# A strand and a helix against receptor-mediated endocytosis protein 6

The starting design is a 77-residue minibinder that lays its second strand along a strand of the target and rests its helix beside it. The target is receptor-mediated endocytosis protein 6 from Paenibacillus, possibly a single domain of it. The structures and binding effects described here are computed, not measured, and may be mistaken.

Target sequence: MMESPPDFFQIQTKSPLVVRDLDILLELQQRCELLVSMTIETDREDVKPLFAPLALGINQRLKALRNVHAAGINTQASISPLLPLTPDFPKRLQRIVDRIYIDSLNIGDGLKGKRSVQLGMPLLFQRNGFSKWYQPDIHLKTNNYFNKYFDEKIIFLSSSREYPLKGKICIIN

Starting binder sequence: DEDDPYVTYTFIPNGKNQAILTPEYSDKEFTEEEEEEFSKSFRDAILYVVFKNDKSKKITVKIKKSGKGFVVAILIQ

Predicted complex (target, then binder):
Amino acid sequence: MMESPPDFFQIQTKSPLVVRDLDILLELQQRCELLVSMTIETDREDVKPLFAPLALGINQRLKALRNVHAAGINTQASISPLLPLTPDFPKRLQRIVDRIYIDSLNIGDGLKGKRSVQLGMPLLFQRNGFSKWYQPDIHLKTNNYFNKYFDEKIIFLSSSREYPLKGKICIIN
Amino acid sequence: DEDDPYVTYTFIPNGKNQAILTPEYSDKEFTEEEEEEFSKSFRDAILYVVFKNDKSKKITVKIKKSGKGFVVAILIQ
């Protein structure tokens, strides 16, 4: 039987346990373009337990992403959904990611407005003093934090733009 | 047992000749002794099932501890 790998293969994960797969990821990279994308919603240890209690540790996920990057595999930080974060978060991602994806919670934009309200997100943000972070344009304001440390060509926003699965992966050094 | 450690890999076609793999890990972890056998099962699933199938199909691979070994369940949609 003949192998039929894809041209581009993205590993989308929320878990630092992806490092257990590193040997096979290196083998896959010889057969196709590979991107390991780690979901890291925030860098704030006070935010994670409030909004993403089931997500694994922030430092564990960052360490895993660093290990994948150091092994020579292209990496992405997927900030999805966007939660309150610090202006220093992009600095912590330098030299461990090749690409950044930011996906905001959409409020009242038609088809997706029900999801946010259904989960009680407006009240959760308000109750914890994060009302500023529950806005339709928050991804644009957050992009300003990242532009200080990264070329805008490797920052992808979810809004009305198509998110390229395969695309130019530019090394920022 | 319902609490046995597992990983579920979902291979999702995404347009022309591109794919996304989403692993989902159980709360319980494999022991160090179990990790080597798990890695073989994951490698085999990717190379012999996912890479040898039609890229238009969704493939779900669940690798779960069962007794002293592992059970591999594969669903192709």

Binder A19 and L21 form backbone hydrogen bonds with target F8, Q10 and Q12, joining the two strands. From the binder's helix, F42, R43, I46, L47 and F51 cover a helical target patch made of I24, E27, L28 and R31. Each candidate adds substitutions to the parent, the best design at that point. Substitutions always refer to the binder.

## The strands and the helix

The first candidate is P13→K + Q18→F. P13, in the first strand, has no steady target contact. Q18, in the second, lies against target F8, L165 and K166 and hydrogen-bonds to the K166 backbone. This binder is predicted to be far looser than the parent, and no reliable pose emerges. Phenylalanine cannot make an amide's hydrogen bonds, and lysine lacks proline's backbone restraint, so either could be responsible.

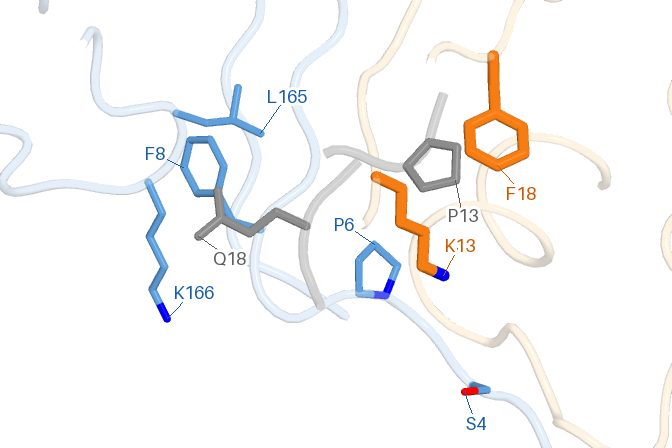
Q18→F and P13→K overlaid on the parent's pose near target F8, L165 and K166, with old side chains gray, new ones orange and target residues blue. These views use one predicted model apiece and draw its polar contacts as dashes; the text goes by what most predictions agree on, which may be fewer bonds.

In F11→Y + R43→K, first-strand F11 rests on target F9, while R43 lies on target I24 and forms a salt bridge with E27. Predicted affinity falls relative to the parent. The pose is too uncertain to show whether the added hydroxyl or the shorter positive side chain matters more.

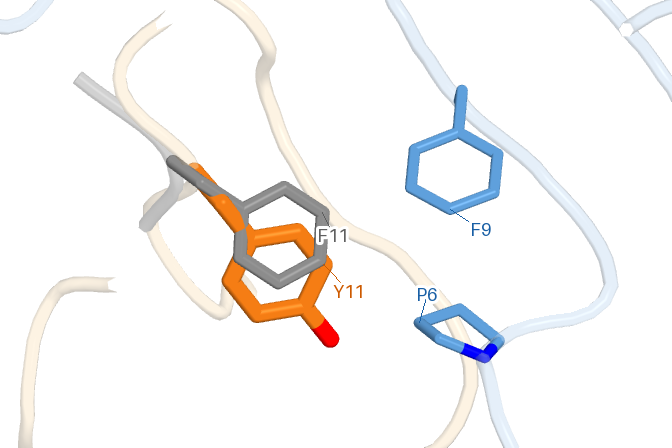
F11→Y beside target P6 and F9.

R43→K + L47→R alters that same salt-bridging arginine along with helix residue L47, which leans on target R31. With these in place, the modelled binder appears to outbind the parent, and it becomes the new parent. K43 only grazes target E27, and R47 has no steady partner. Elsewhere, binder N17 gains a backbone hydrogen bond with target F8, and binder V50 meets target F9. Binder F51 loses target S4 and P6, and binder K52 loses target M1. The benefit may come from this reseating, since the new side chains' own contacts do not explain it.

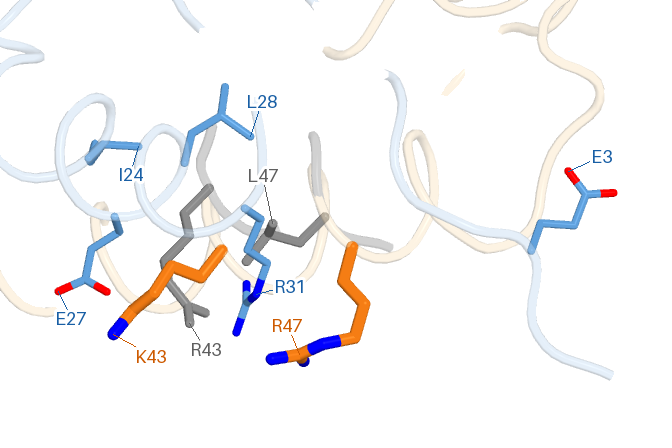
R43→K and L47→R near target I24, E27, L28 and R31.

## The end of the paired strand

Y25→L + F30→L replaces two aromatic residues. Y25, in the second strand, covers target S15, L17 and V18 and hydrogen-bonds to D21 and the V18 backbone. F30, in the following loop, brushes target R20. Predicted binding affinity declines sharply, and the binder cannot be placed with confidence. Leucine keeps a nonpolar surface but has neither tyrosine's reach nor its hydroxyl, a plausible cost at this partly polar site.

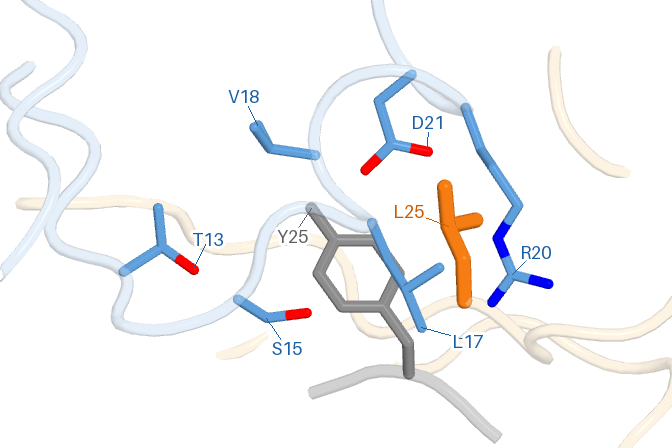
Y25→L overlaid on the parent's pose near target S15, L17, V18 and D21.

Y25→I + R47→H changes the same tyrosine, with its packing and hydrogen bonds, and the helix arginine that has no regular partner. The candidate is predicted to rank far below the parent as a binder, again without a dependable pose. Isoleucine suits strands but shares leucine's limitations here. Loss of Y25 is the common feature of these two candidates and the likelier cause, though neither isolates it.

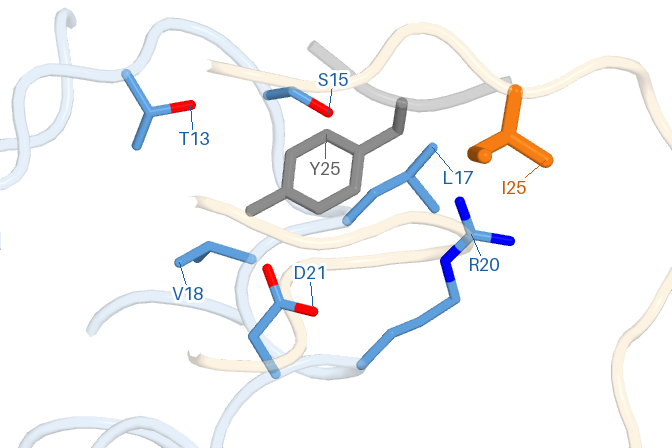
Y25→I overlaid on the parent's pose near target S15, L17, V18 and D21.

## Beside the strand pair and the helix tip

N14→I + K52→L puts nonpolar residues in the first strand and at the helix tip, where neither N14 nor K52 steadily touches the target in this parent. The binder is predicted to be tighter, and both substitutions are carried forward. L52 settles against target M2, while I14 remains out of contact. The leucine–methionine packing may help, as may isoleucine's preference for strands.

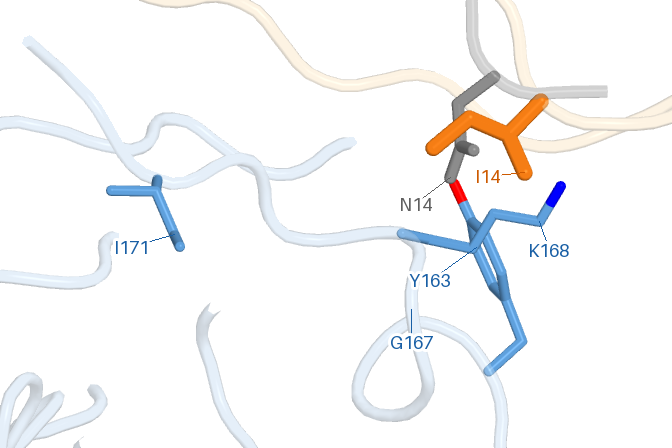
N14→I with target Y163, K168 and I171.

P13→K + Q18→F is next applied to this parent, in which P13 is still clear of the target and Q18 touches only target F8. Computed affinity falls steeply, and no trustworthy pose results. Q18 has no hydrogen bond to the target to lose here, so that loss cannot be the whole explanation for this pair.

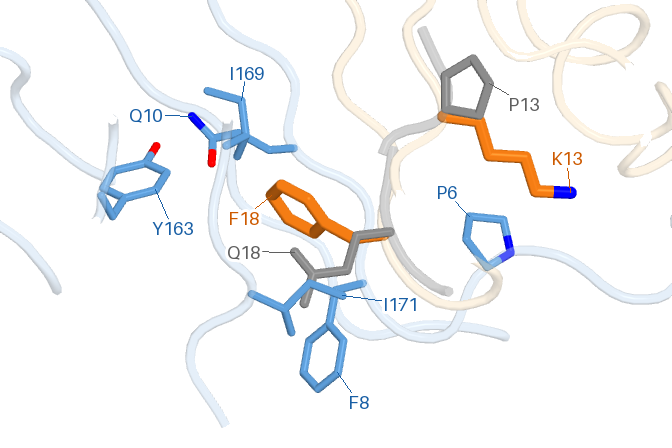
Q18→F and P13→K near target P6, F8 and Q10.

Q18→F + P23→V changes the glutamine lying on target F8 and a second-strand proline lying on target I11 and T13. The modelled binder appears to underperform the parent by a wide margin, and its placement is unresolved. The rigid phenyl ring may fit poorly beside the strand pairing, or valine may fail to hold the backbone as proline does.

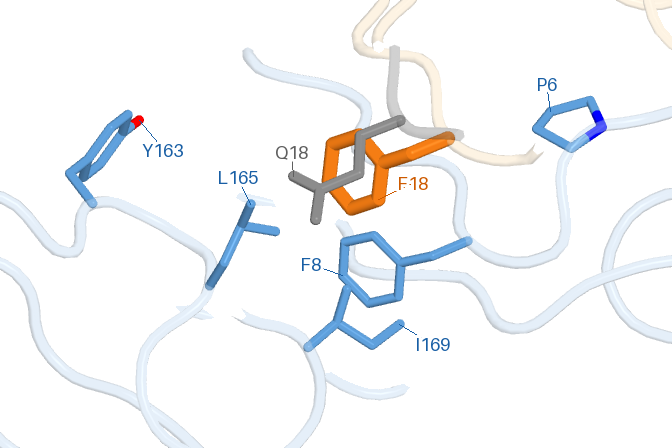
Q18→F near target P6, F8 and L165.

F11→Y + K55→R involves the ring resting on target F9 and a loop lysine beyond the helix that lies on target P5 and P6. Predicted affinity declines. Both positions keep their packing, and R55 even adds a hydrogen bond to the backbone of target S4, so the contacts do not account for the drop. Both candidates carrying Y11 lose ground, which suggests that a hydroxyl is unwelcome in this nonpolar spot.

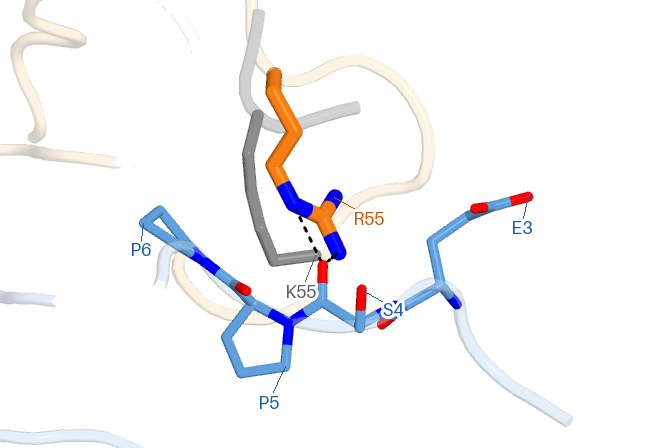
K55→R beside target S4, P5 and P6.

F11→L + I14→M alters two first-strand residues, F11 on target F9 and I14 with no steady partner. The candidate is expected to rank far below the parent in binding. L11 still reaches target F9, M14 just skims target Y163 and L165, and binder N17 loses a hydrogen bond to target D7. Leucine may be a poor replacement for ring-to-ring packing, and methionine may support the strand less well.

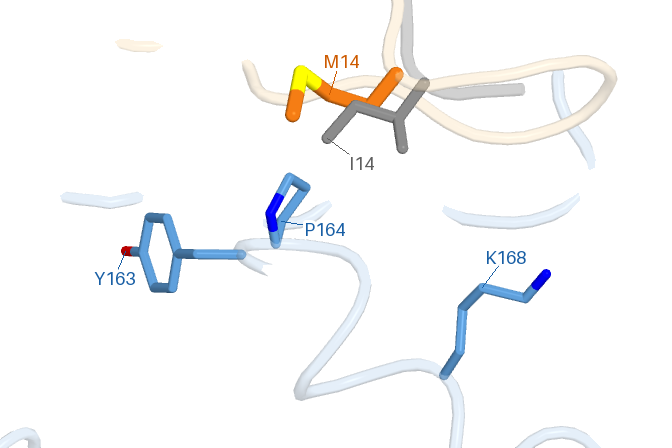
I14→M near target Y163, P164 and K168.

V49→Y + N53→G changes a helix valine with no lasting target contact and a loop asparagine that grazes target E3. The binder is predicted to be tighter and takes over as the parent. Neither new residue holds on to the target, but binder I20 now packs against target Q10, and binder E32 forms a salt bridge with target R20. The effect is probably indirect: glycine may ease the turn out of the helix, or tyrosine may adjust the binder's own packing.

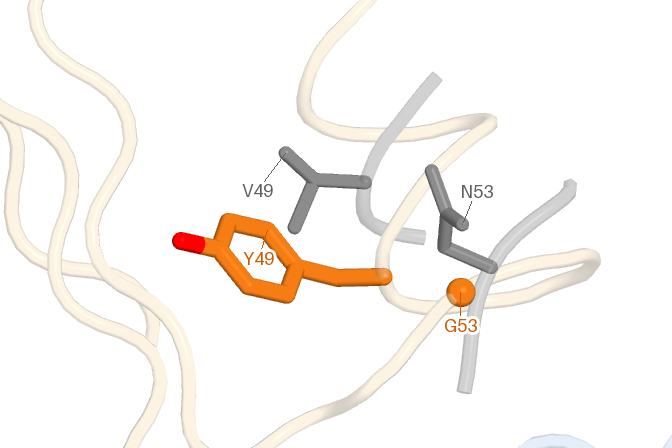
V49→Y and N53→G, with the previous binder overlaid on the new pose and no target residue near enough to draw.

## The strands and their surroundings

Q18→F + P23→V returns on this parent, where Q18 touches target F8 and C170 and P23 touches target T13. Predicted affinity falls heavily, with no convincing pose. The substitutions acquired in the meantime apparently do not help the binder accommodate this pair.

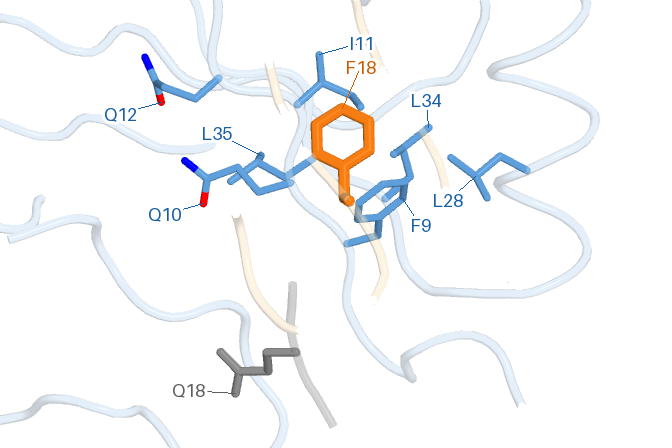
Q18→F overlaid on the parent's pose, with target F9, Q10, I11 and Q12.

D1→M + P13→K changes the binder's first residue and its first-strand proline, neither in steady contact with the target. The modelled binder appears to bind far more weakly than the parent. Yet K13 forms a salt bridge with target E3, and binder I14 meets target I169, while the new methionine finds no partner. These contacts do not explain the loss. P13→K now accompanies a large drop without Q18→F, suggesting that the proline has a structural role.

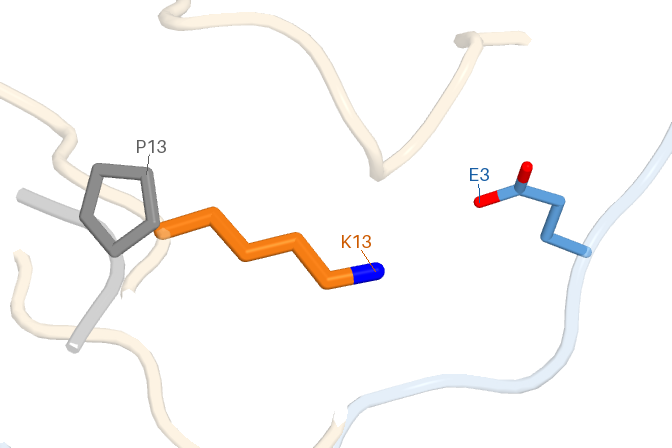
P13→K beside target E3.

P13→K + Q18→F is also tried on this parent, replacing the noncontacting proline and the glutamine against target F8 and C170. Computed binding affinity declines greatly, and the pose is again indeterminate. With both substitutions under suspicion, the loss cannot be divided between them.

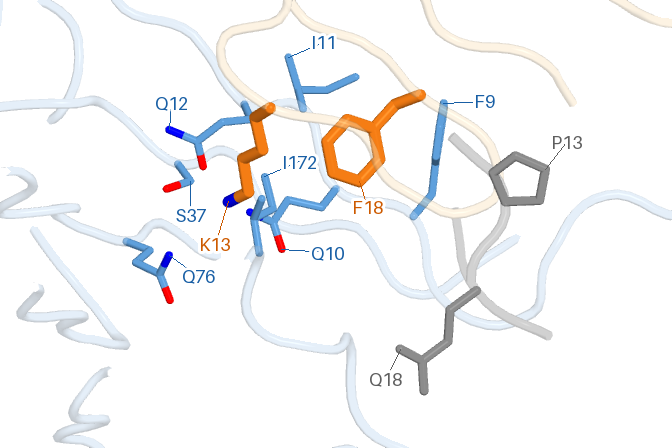
Q18→F and P13→K overlaid on the parent's pose, with target F9, Q10, I11 and Q12.

Q18→F + F70→Y pairs the change beside target F8 and C170 with one in the fourth strand, where F70 has no steady target contact. The candidate is predicted to rank far below the parent as a binder, and no secure placement is found. Phenylalanine at position 18 thus fares badly with every partner substitution, making it a probable cause, although it is never tested alone.

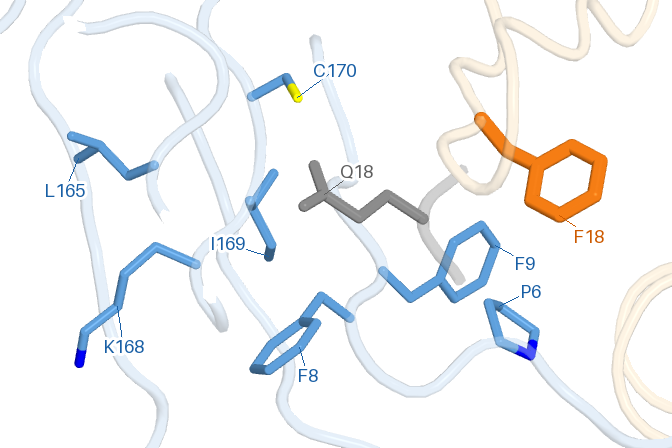
Q18→F overlaid on the parent's pose near target F8, L165 and C170.

## The assembled interface

The best design carries N14→I + R43→K + L47→R + V49→Y + K52→L + N53→G. It is predicted to bind far better than the starting design, with a confidently modelled interface.

Final binder sequence: DEDDPYVTYTFIPIGKNQAILTPEYSDKEFTEEEEEEFSKSFKDAIRYYVFLGDKSKKITVKIKKSGKGFVVAILIQ

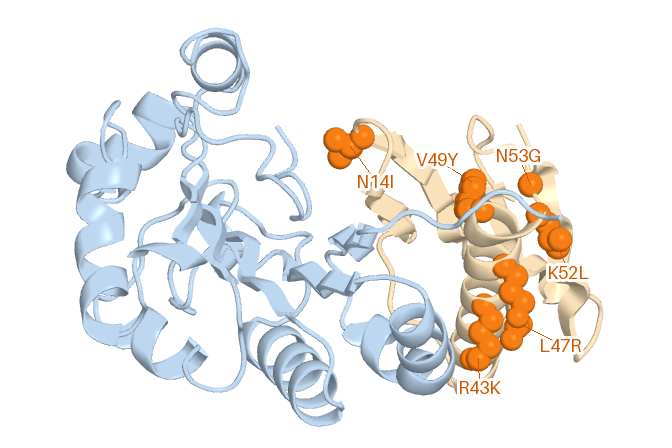
The final complex, with the target pale blue, the binder pale orange and side chains that differ from the start as orange spheres.

The predictions favor an intact strand pairing, with binder N17, A19 and L21 hydrogen-bonded through their backbones to target D7, F8, Q10 and Q12. Beside it they favor nonpolar cover: binder F11, L21, F42, I46 and V50 pack over target F9, I11, I24, L25 and L28. Complementary charges border this patch, with binder E32 and E35 meeting target R20, and binder K43 now meeting target D23.

They also favor keeping phenylalanine at binder position 11, glutamine at 18 and tyrosine at 25, which rests on target S15 and L17. The prolines at 13 and 23 are best retained, though the evidence for P23 is entangled with Q18→F. The changes to avoid are tyrosine or leucine at 11, lysine at 13, phenylalanine at 18 and aliphatic residues at 25, each inferred from paired substitutions. The predicted gains all include changes along the helix or near its tip, and they seem to depend more on how the whole binder sits than on any one added bond.